# Mutations in a minibinder against a bacterial cytochrome c

The target was a bacterial cytochrome c, a member of a family of heme proteins known for electron transfer.

Target sequence: MKNKNYLPSMTAIVLMSFLFMGFKTQAQEKWVAPASADKIINPIKSDANAATNGKKIYKMLCVVCHGAKGKGDGVGGAGLTPKPTNLTSAEFQAQTDGAIFWKIQTGRSPMASYETSIPEKKRWEIINYIRTLK

The site combined a largely hydrophobic helical patch with a neighboring loop that led into a pair of lysines. The binder was a helical miniprotein of 77 residues.

Starting binder sequence: EPVTEEQFDTFMELMQKYFPDADDPEVQAIRNENFQILLEALPKMSREKYERVIRRLGELMRQGKATPEELRKLIEQ

This is the structural model for those sequences.
């Protein structure tokens, strides 16, 4: 009767470890704007100069982390946790302009809040440029 | 303390004047960290001090001496 006692073994421990690892990873990396942000309307969506102006600001302030093509591969982003977002991804680009505006306004460490340092019109100009990074 | 569009336009103009494009990724990383410090301090600086700080930081960067610590000292003067 020895050795017939079944212990929940390495299989059960491994399954529990996967649950914890998956749970931690999801909770730490996903950045979701509140649903109310989807109601924020880009007032300069149709401004023909906005993306050109936004490109200048993006190159000065964003490119070092997000990269020249927005792929989240800028050298200032190396070693950051969470990593800079890939702005060209289908998942990122599916967000509303309002959700992106909320994220630029609010920030999430290591990305700074730009609520007081970048005027609202300039934040919209950056967003119009980001839309060109598909 | 919100930055106005006019202040932001002046900031962008001066940054482009004193911080020419650099291909060195390490220099770009140092430059980006210093820009965040300047942006956070921007509402607290007079226009004259602001140009002095930006000009001096550009000089320090060309000498390989620009650090966030040195920039904070310039802002506090």
């Amino acid at each position: 009767m020895k050795n017939k006692n079944y212990l929940p073994s390495m299989t059960a421990i491994v399954l529990m470890s996967f649950l914890f690892m998956g749970f931690k990873t999801q909770a730490q990396e996903k950045w979701v704007a509140p649903a109310s942000a989807d109601k924020i309307i880009n007032p300069i969506k149709s401004d023909a100069n906005a993306a050109t102006n936004g490109k200048k600001i993006y190159k000065m302030l964003c490119v070092v982390c997000h990269g020249a093509k927005g792929k989240g591969d800028g050298v200032g982003g190396a070693g950051l946790t969470p990593k800079p977002t890939n702005l060209t991804s289908a998942e990122f680009q599916a967000q509303t302009d309002g959700a992106i505006f909320w994220k630029i306004q609010t920030g999430r460490s290591p990305m700074a809040s730009y609520e007081t340092s970048i005027p609202e019109k300039k934040r919209w100009e950056i967003i119009n440029y980001i839309r060109t990074l598909k | 303390e919100p930055v106005t569009e006019e202040q932001f336009d002046t900031f962008m103009e001066l940054m482009q004047k004193y911080f020419p494009d650099a291909d060195d990724p390490e220099v770009q990383a140092i430059r980006n960290e210093n820009f965040q410090i300047l942006l956070e301090a921007l509402p607290k600086m007079s226009r004259e001090k602001y140009e002095r700080v930006i000009r001096r930081l550009g000089e320090l960067m060309r000498q390989g001496k620009a650090t966030p610590e040195e920039l904070r000292k310039l802002i506090e003067q």

At the start, the binder's first two helices met target Ile57, Met60 and Leu61, while its N-terminal end lay along the target stretch from Thr116 to Lys122. All structures and outcomes here came from computation, with nothing measured. Each trial was compared with the baseline, the best design up to that point.

## 1. Valine 3 to leucine

Mutating binder valine 3 to leucine left predicted affinity about the same. This loop residue kept its backbone hydrogen bond to target Thr116 and its contact with Ser117, but no longer touched Pro119. The baseline kept valine.

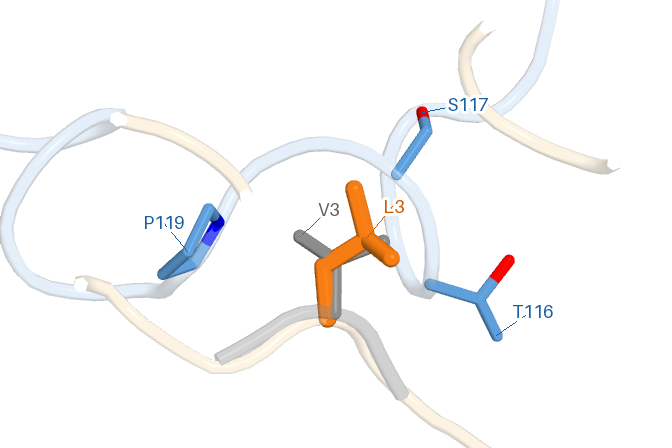
Binder valine 3 (old side chain, gray) to leucine (new, orange), with target Thr116, Ser117 and Pro119 (blue). Only one of the repeated predictions is pictured each time, with dashes for its possible hydrogen bonds; the text follows the consensus of the predictions, so the two can differ.

## 2. Phenylalanine 8 to glutamine

Changing binder phenylalanine 8 to glutamine sharply decreased predicted affinity. From helix 1, the ring had nestled among target Ile57, Leu61, Ile118, Pro119 and Lys122. The variant could not be placed reliably on the target, so its contacts were unknown, but a smaller, polar amide probably suited this greasy pocket poorly.

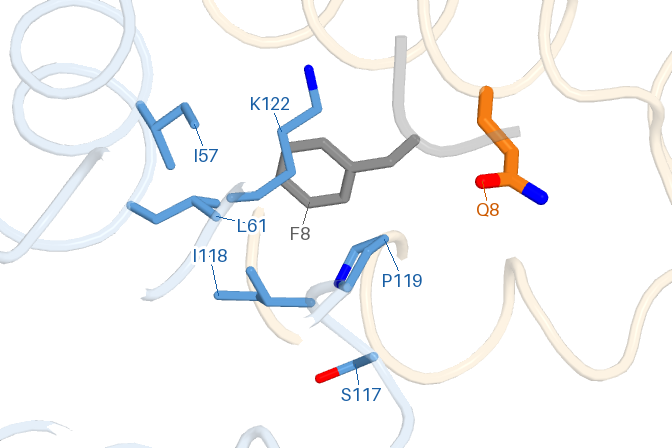
Phenylalanine 8 to glutamine, overlaid on the baseline pose, with target Ile57, Leu61, Ile118, Pro119 and Lys122.

## 3. Glycine 58 to alanine

With binder glycine 58 mutated to alanine, predicted affinity increased. Neither residue made lasting contact with the target from this position in helix 3. Alanine favors helices more than glycine does, so it may have steadied the fold. Ala58 joined the baseline.

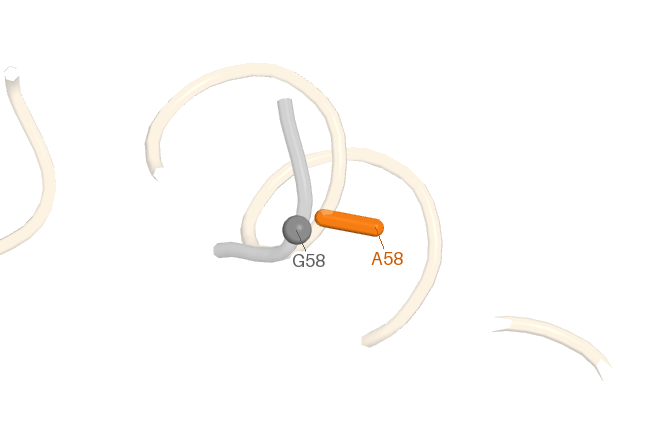
Glycine 58 to alanine, with no target residue near enough to draw.

## 4. Phenylalanine 11 to arginine

The mutation of binder phenylalanine 11 to arginine brought a large decrease in predicted affinity. The helix 1 ring had covered target Met60 and Leu61, whereas arginine found no stable partner. Binder Met12 also shifted from target Ile57 to Leu61. A charged group was probably a poor cover for this nonpolar surface.

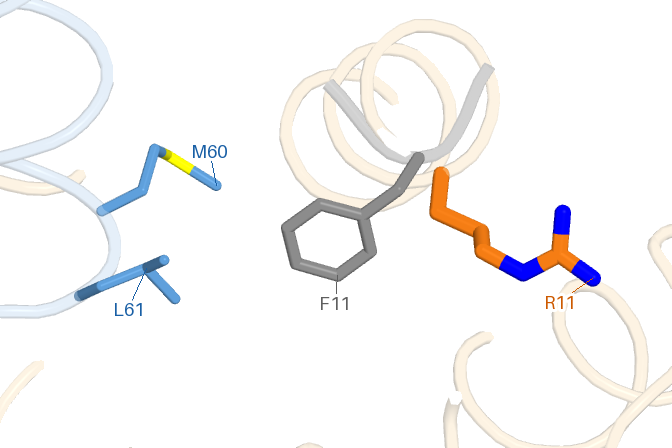
Phenylalanine 11 to arginine, beside target Met60 and Leu61.

## 5. Leucine 39 to alanine

Shortening binder leucine 39 to alanine made little difference to predicted affinity. Leucine, in helix 2, had rested on target Leu61 and Ser117; alanine only grazed Ser117. Binder Phe35 left target Met60, but new contacts may have compensated, including binder Arg31 against Met60 and a hydrogen bond from binder Asn32 to the target Leu61 backbone. Leucine stayed.

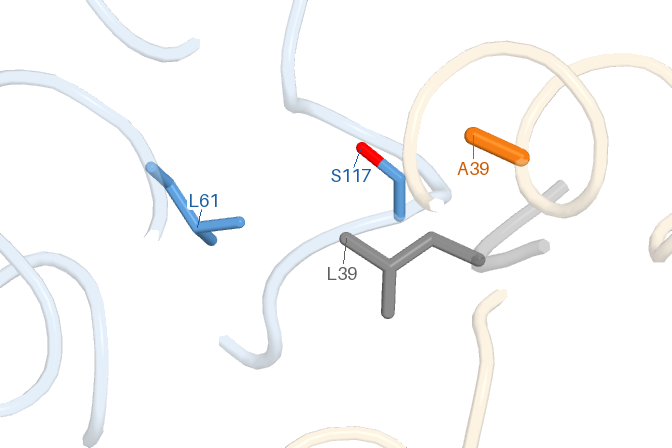
Leucine 39 to alanine, with target Leu61 and Ser117.

## 6. Glutamate 5 to lysine

Switching binder glutamate 5 to lysine decreased predicted affinity. The helix 1 glutamate had lain against target Pro119 and Lys121. Lysine instead put a positive charge near target Lys122, which suggested repulsion as the cause.

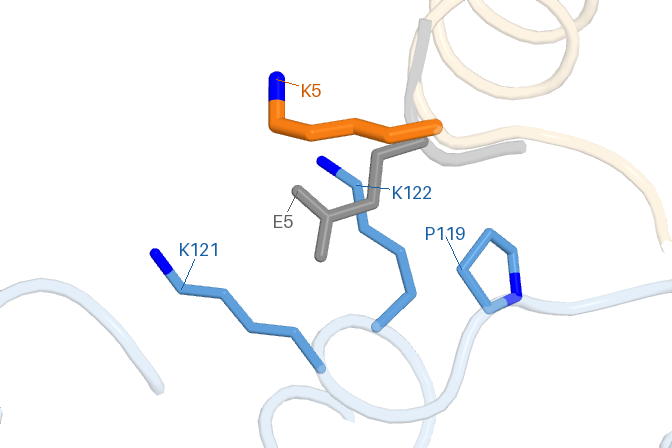
Glutamate 5 to lysine, near target Pro119, Lys121 and Lys122.

## 7. Proline 25 to arginine

After the mutation of binder proline 25 to arginine, predicted affinity was essentially unchanged. Proline had touched target Val75 from helix 2, while arginine held no consistent contact. The hydrogen bond from binder Gln36 to target Tyr114 also disappeared, so neither interaction seemed essential. The mutation was not carried forward.

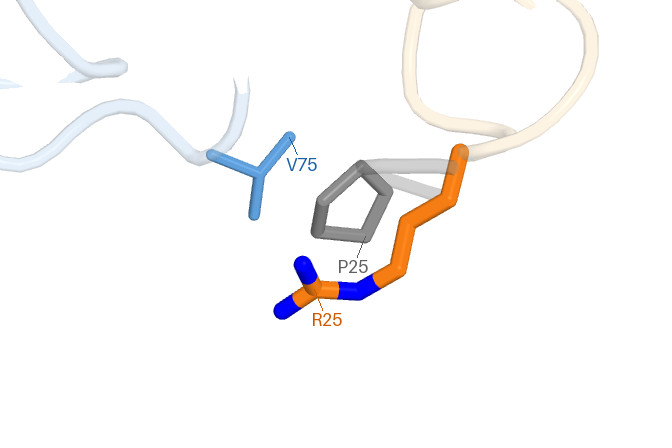
Proline 25 to arginine, with target Val75.

## 8. Phenylalanine 8 to tyrosine

Mutating binder phenylalanine 8 to tyrosine decreased predicted affinity steeply. The ring still met target Ile118, Pro119 and Lys122 but lost Ile57 and Leu61, and binder Met12 also came away from Ile57. The pocket apparently could not accommodate the added hydroxyl, whether because of its bulk or its polarity.

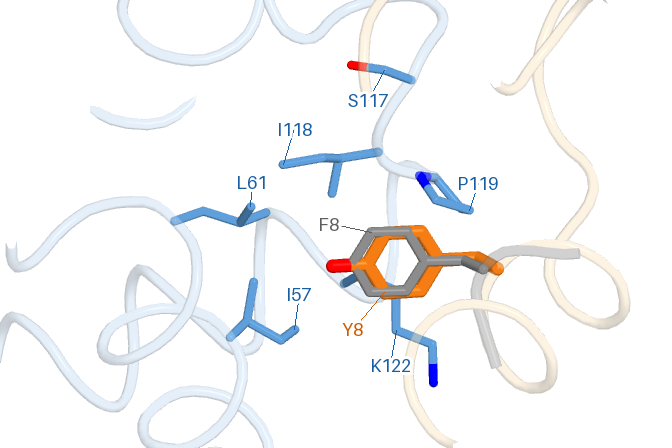
Phenylalanine 8 to tyrosine, among target Ile57, Leu61, Ile118, Pro119 and Lys122.

## 9. Phenylalanine 8 to leucine

When binder phenylalanine 8 was changed to leucine, predicted affinity decreased greatly. Leucine reached target Pro119 and Lys122 but missed Ile57, Leu61 and Ile118. Hydrophobicity alone seemed insufficient, and spanning the gap between the target's helix and loop probably required the longer, flat ring.

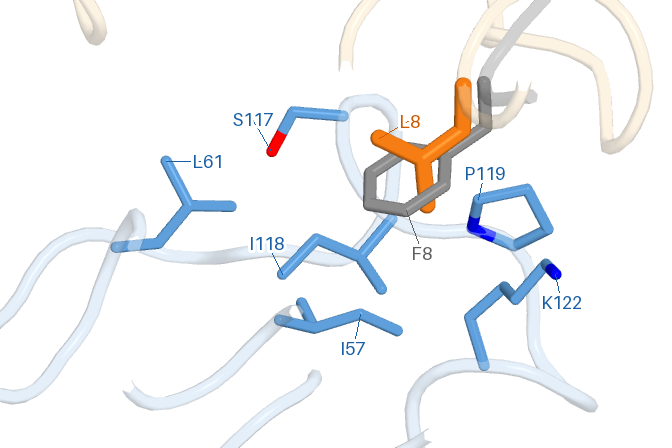
Phenylalanine 8 to leucine, with target Ile57, Leu61, Ile118, Pro119 and Lys122.

## 10. Glutamine 28 to valine

The change of binder glutamine 28 to valine, in helix 2, decreased predicted affinity. Both residues touched target Val64. Elsewhere, binder Met15 lost target Met60, while binder Arg31 gained a hydrogen bond to the target Lys59 backbone. These contacts offered no clear explanation, though valine's lower helix propensity may have contributed.

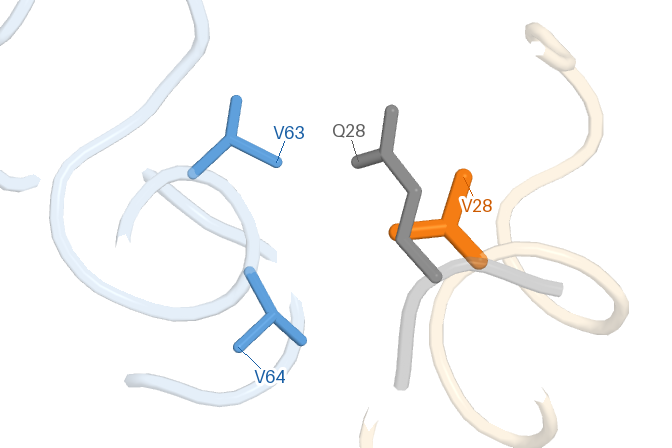
Glutamine 28 to valine, beside target Val63 and Val64.

## 11. Alanine 29 to leucine

Enlarging binder alanine 29 to leucine increased predicted affinity. Alanine had only brushed target Val64 and Val75 from helix 2, whereas leucine settled against Val75. Binder Arg31 gained contact with target Met60 and hydrogen bonds to the Lys59 and Met60 backbones.

These gains apparently outweighed the contacts that binder Phe35, Gln36 and Leu39 lost with target Met60, Tyr114 and Leu61, respectively. Leu29 entered the baseline alongside Ala58.

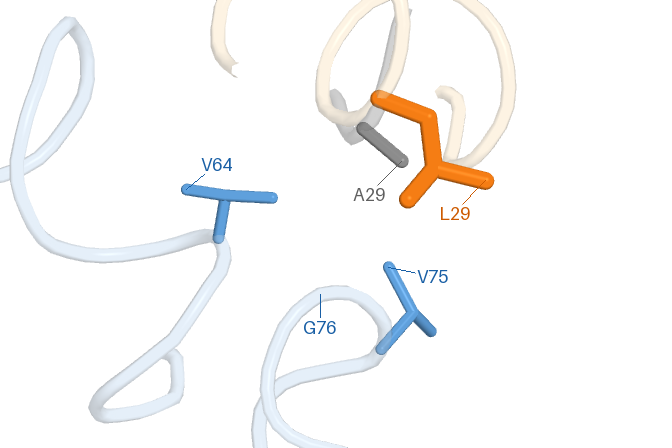
Alanine 29 to leucine, with target Val64, Val75 and Gly76.

## 12. Glutamate 5 to tryptophan

With binder glutamate 5 changed to tryptophan, predicted affinity decreased. Tryptophan lay against target Pro119 and Lys121 just as glutamate had. Taken with the lysine trial, this suggested that a negative charge near the target's lysines mattered more than bulk.

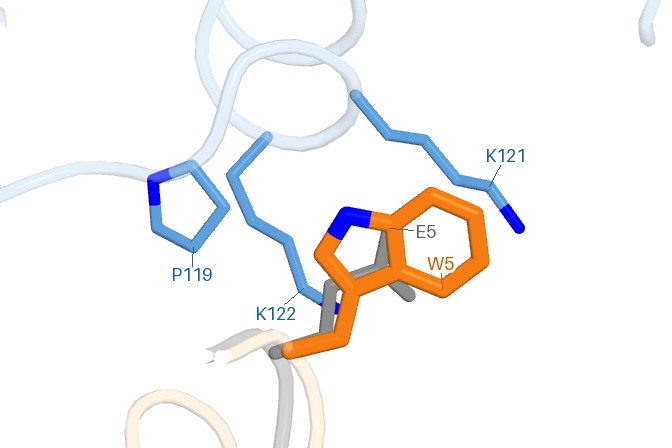
Glutamate 5 to tryptophan, near target Pro119, Lys121 and Lys122.

## 13. Phenylalanine 35 to isoleucine

Mutating binder phenylalanine 35 to isoleucine produced an increase in predicted affinity. The helix 2 ring had contacted target Leu61 and Tyr114, and isoleucine kept only Leu61. Binder Phe11 gained contact with target Met60, while binder Arg31 lost its hydrogen bond to that residue's backbone. The smaller hydrophobic side chain may have let its neighbors sit more snugly. Ile35 was added to the baseline.

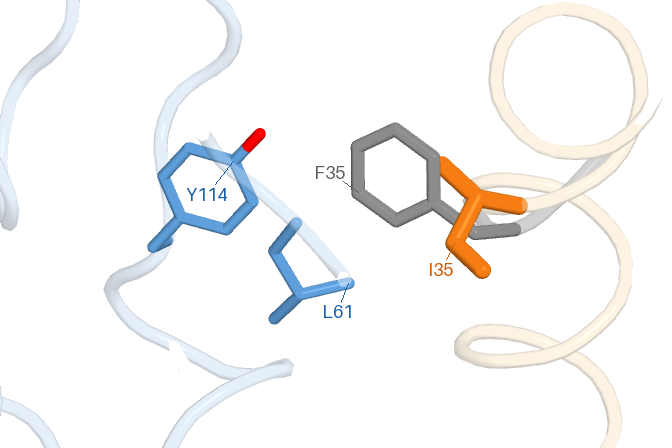
Phenylalanine 35 to isoleucine, with target Leu61 and Tyr114.

## 14. Methionine 15 to glutamine

On changing binder methionine 15 to glutamine, predicted affinity held roughly level. Similar in length, both reached target Met60 from helix 1. Other contacts shifted in ways that may have cancelled: for example, binder Ile35 gained target Met60, while binder Arg31 lost its hydrogen bond to target Lys59. Methionine was retained.

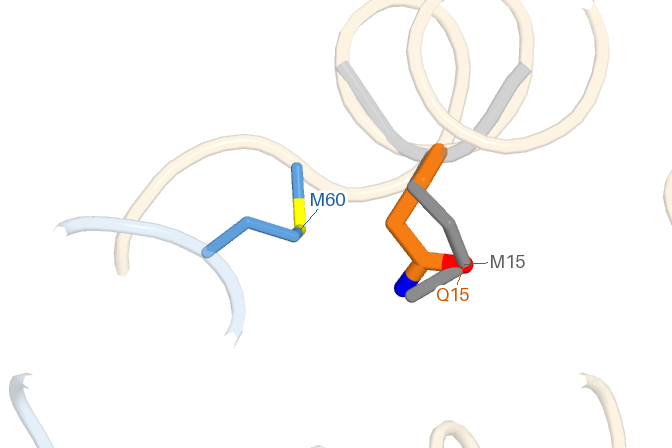
Methionine 15 to glutamine, beside target Met60.

## 15. Glutamate 1 to proline

The mutation of binder glutamate 1 to proline had no clear effect on predicted affinity. At the tip of the N-terminal loop, either residue merely skimmed target Thr116. The baseline was unchanged.

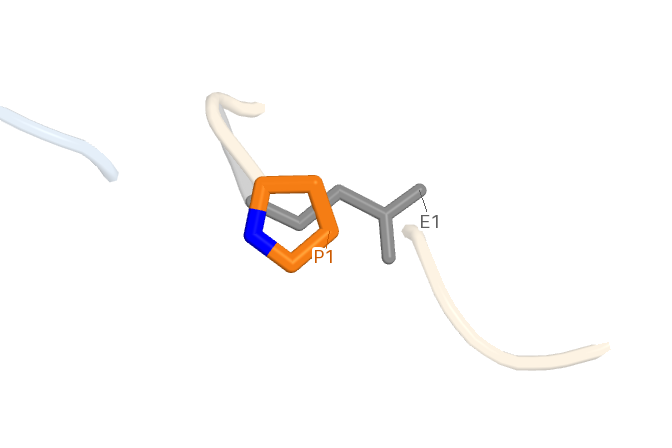
Glutamate 1 to proline, with no target residue within drawing range.

## 16. Glutamate 48 to arginine

Switching binder glutamate 48 to arginine left predicted affinity much as before. Neither side chain engaged the target from helix 3, which probably explained why reversing the charge mattered little here. Glutamate remained.

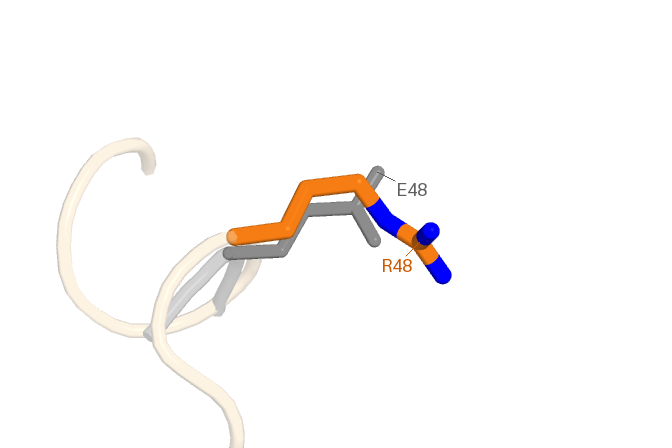
Glutamate 48 to arginine, with no target residue close enough to show.

## 17. Valine 3 to leucine

Binder valine 3 to leucine, repeated on the updated baseline, again gave similar predicted affinity and was not adopted. Contact with target Pro119 was lost, while the Ser117 contact and Thr116 hydrogen bond persisted. That bond joined backbone atoms, which likely made it tolerant of the exchange.

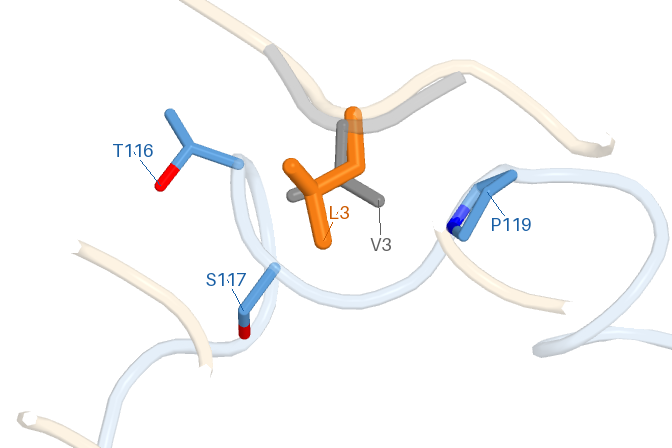
Valine 3 to leucine, with target Thr116, Ser117 and Pro119.

## 18. Glutamine 28 to phenylalanine

Changing binder glutamine 28 to phenylalanine decreased predicted affinity. Glutamine had rested on target Val64, but the ring found no lasting contact. Binder Leu29 also lost target Val75, and binder Arg31 lost target Lys59 and Met60. The bulky ring may have unseated this part of helix 2.

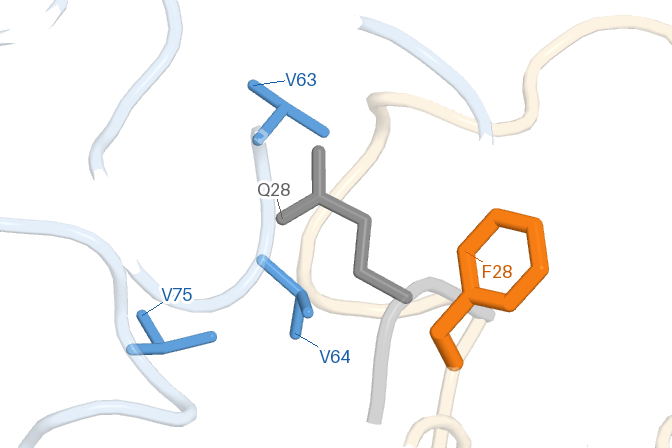
Glutamine 28 to phenylalanine, near target Val63, Val64 and Val75.

## The final design and what the target favored

The best design in the series was that of trial 13, combining glycine 58 to alanine, alanine 29 to leucine and phenylalanine 35 to isoleucine. Its predicted affinity was far above that of the start, and its interface was modelled with confidence.

Final binder sequence: EPVTEEQFDTFMELMQKYFPDADDPEVQLIRNENIQILLEALPKMSREKYERVIRRLAELMRQGKATPEELRKLIEQ

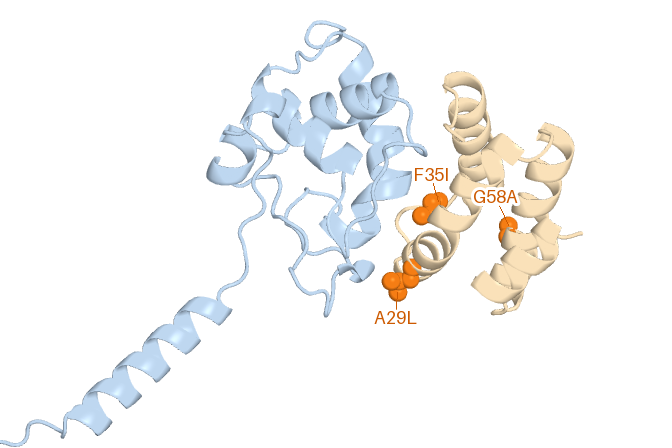
The final complex, with the target pale blue, the binder pale orange and side chains differing from the start as orange spheres.

The predictions favored a hydrophobic center built on binder Phe8, in the pocket between the target's helix and loop, and binder Phe11, over target Met60 and Leu61. Around it, they preferred leucine at binder position 29 to reach target Val75, isoleucine at 35 against target Leu61, and glutamine at 28 beside target Val64. Glutamate suited position 5 near the target's lysines, where binder Asp9, never varied, formed a salt bridge with Lys122. Away from the interface, helix-forming alanine was preferred to glycine at 58.

Binder positions 1, 3, 15, 25, 39 and 48 tolerated the substitutions tried. The predictions argued against a smaller or more polar residue at 8, arginine at 11, lysine or tryptophan at 5, and valine or phenylalanine at 28.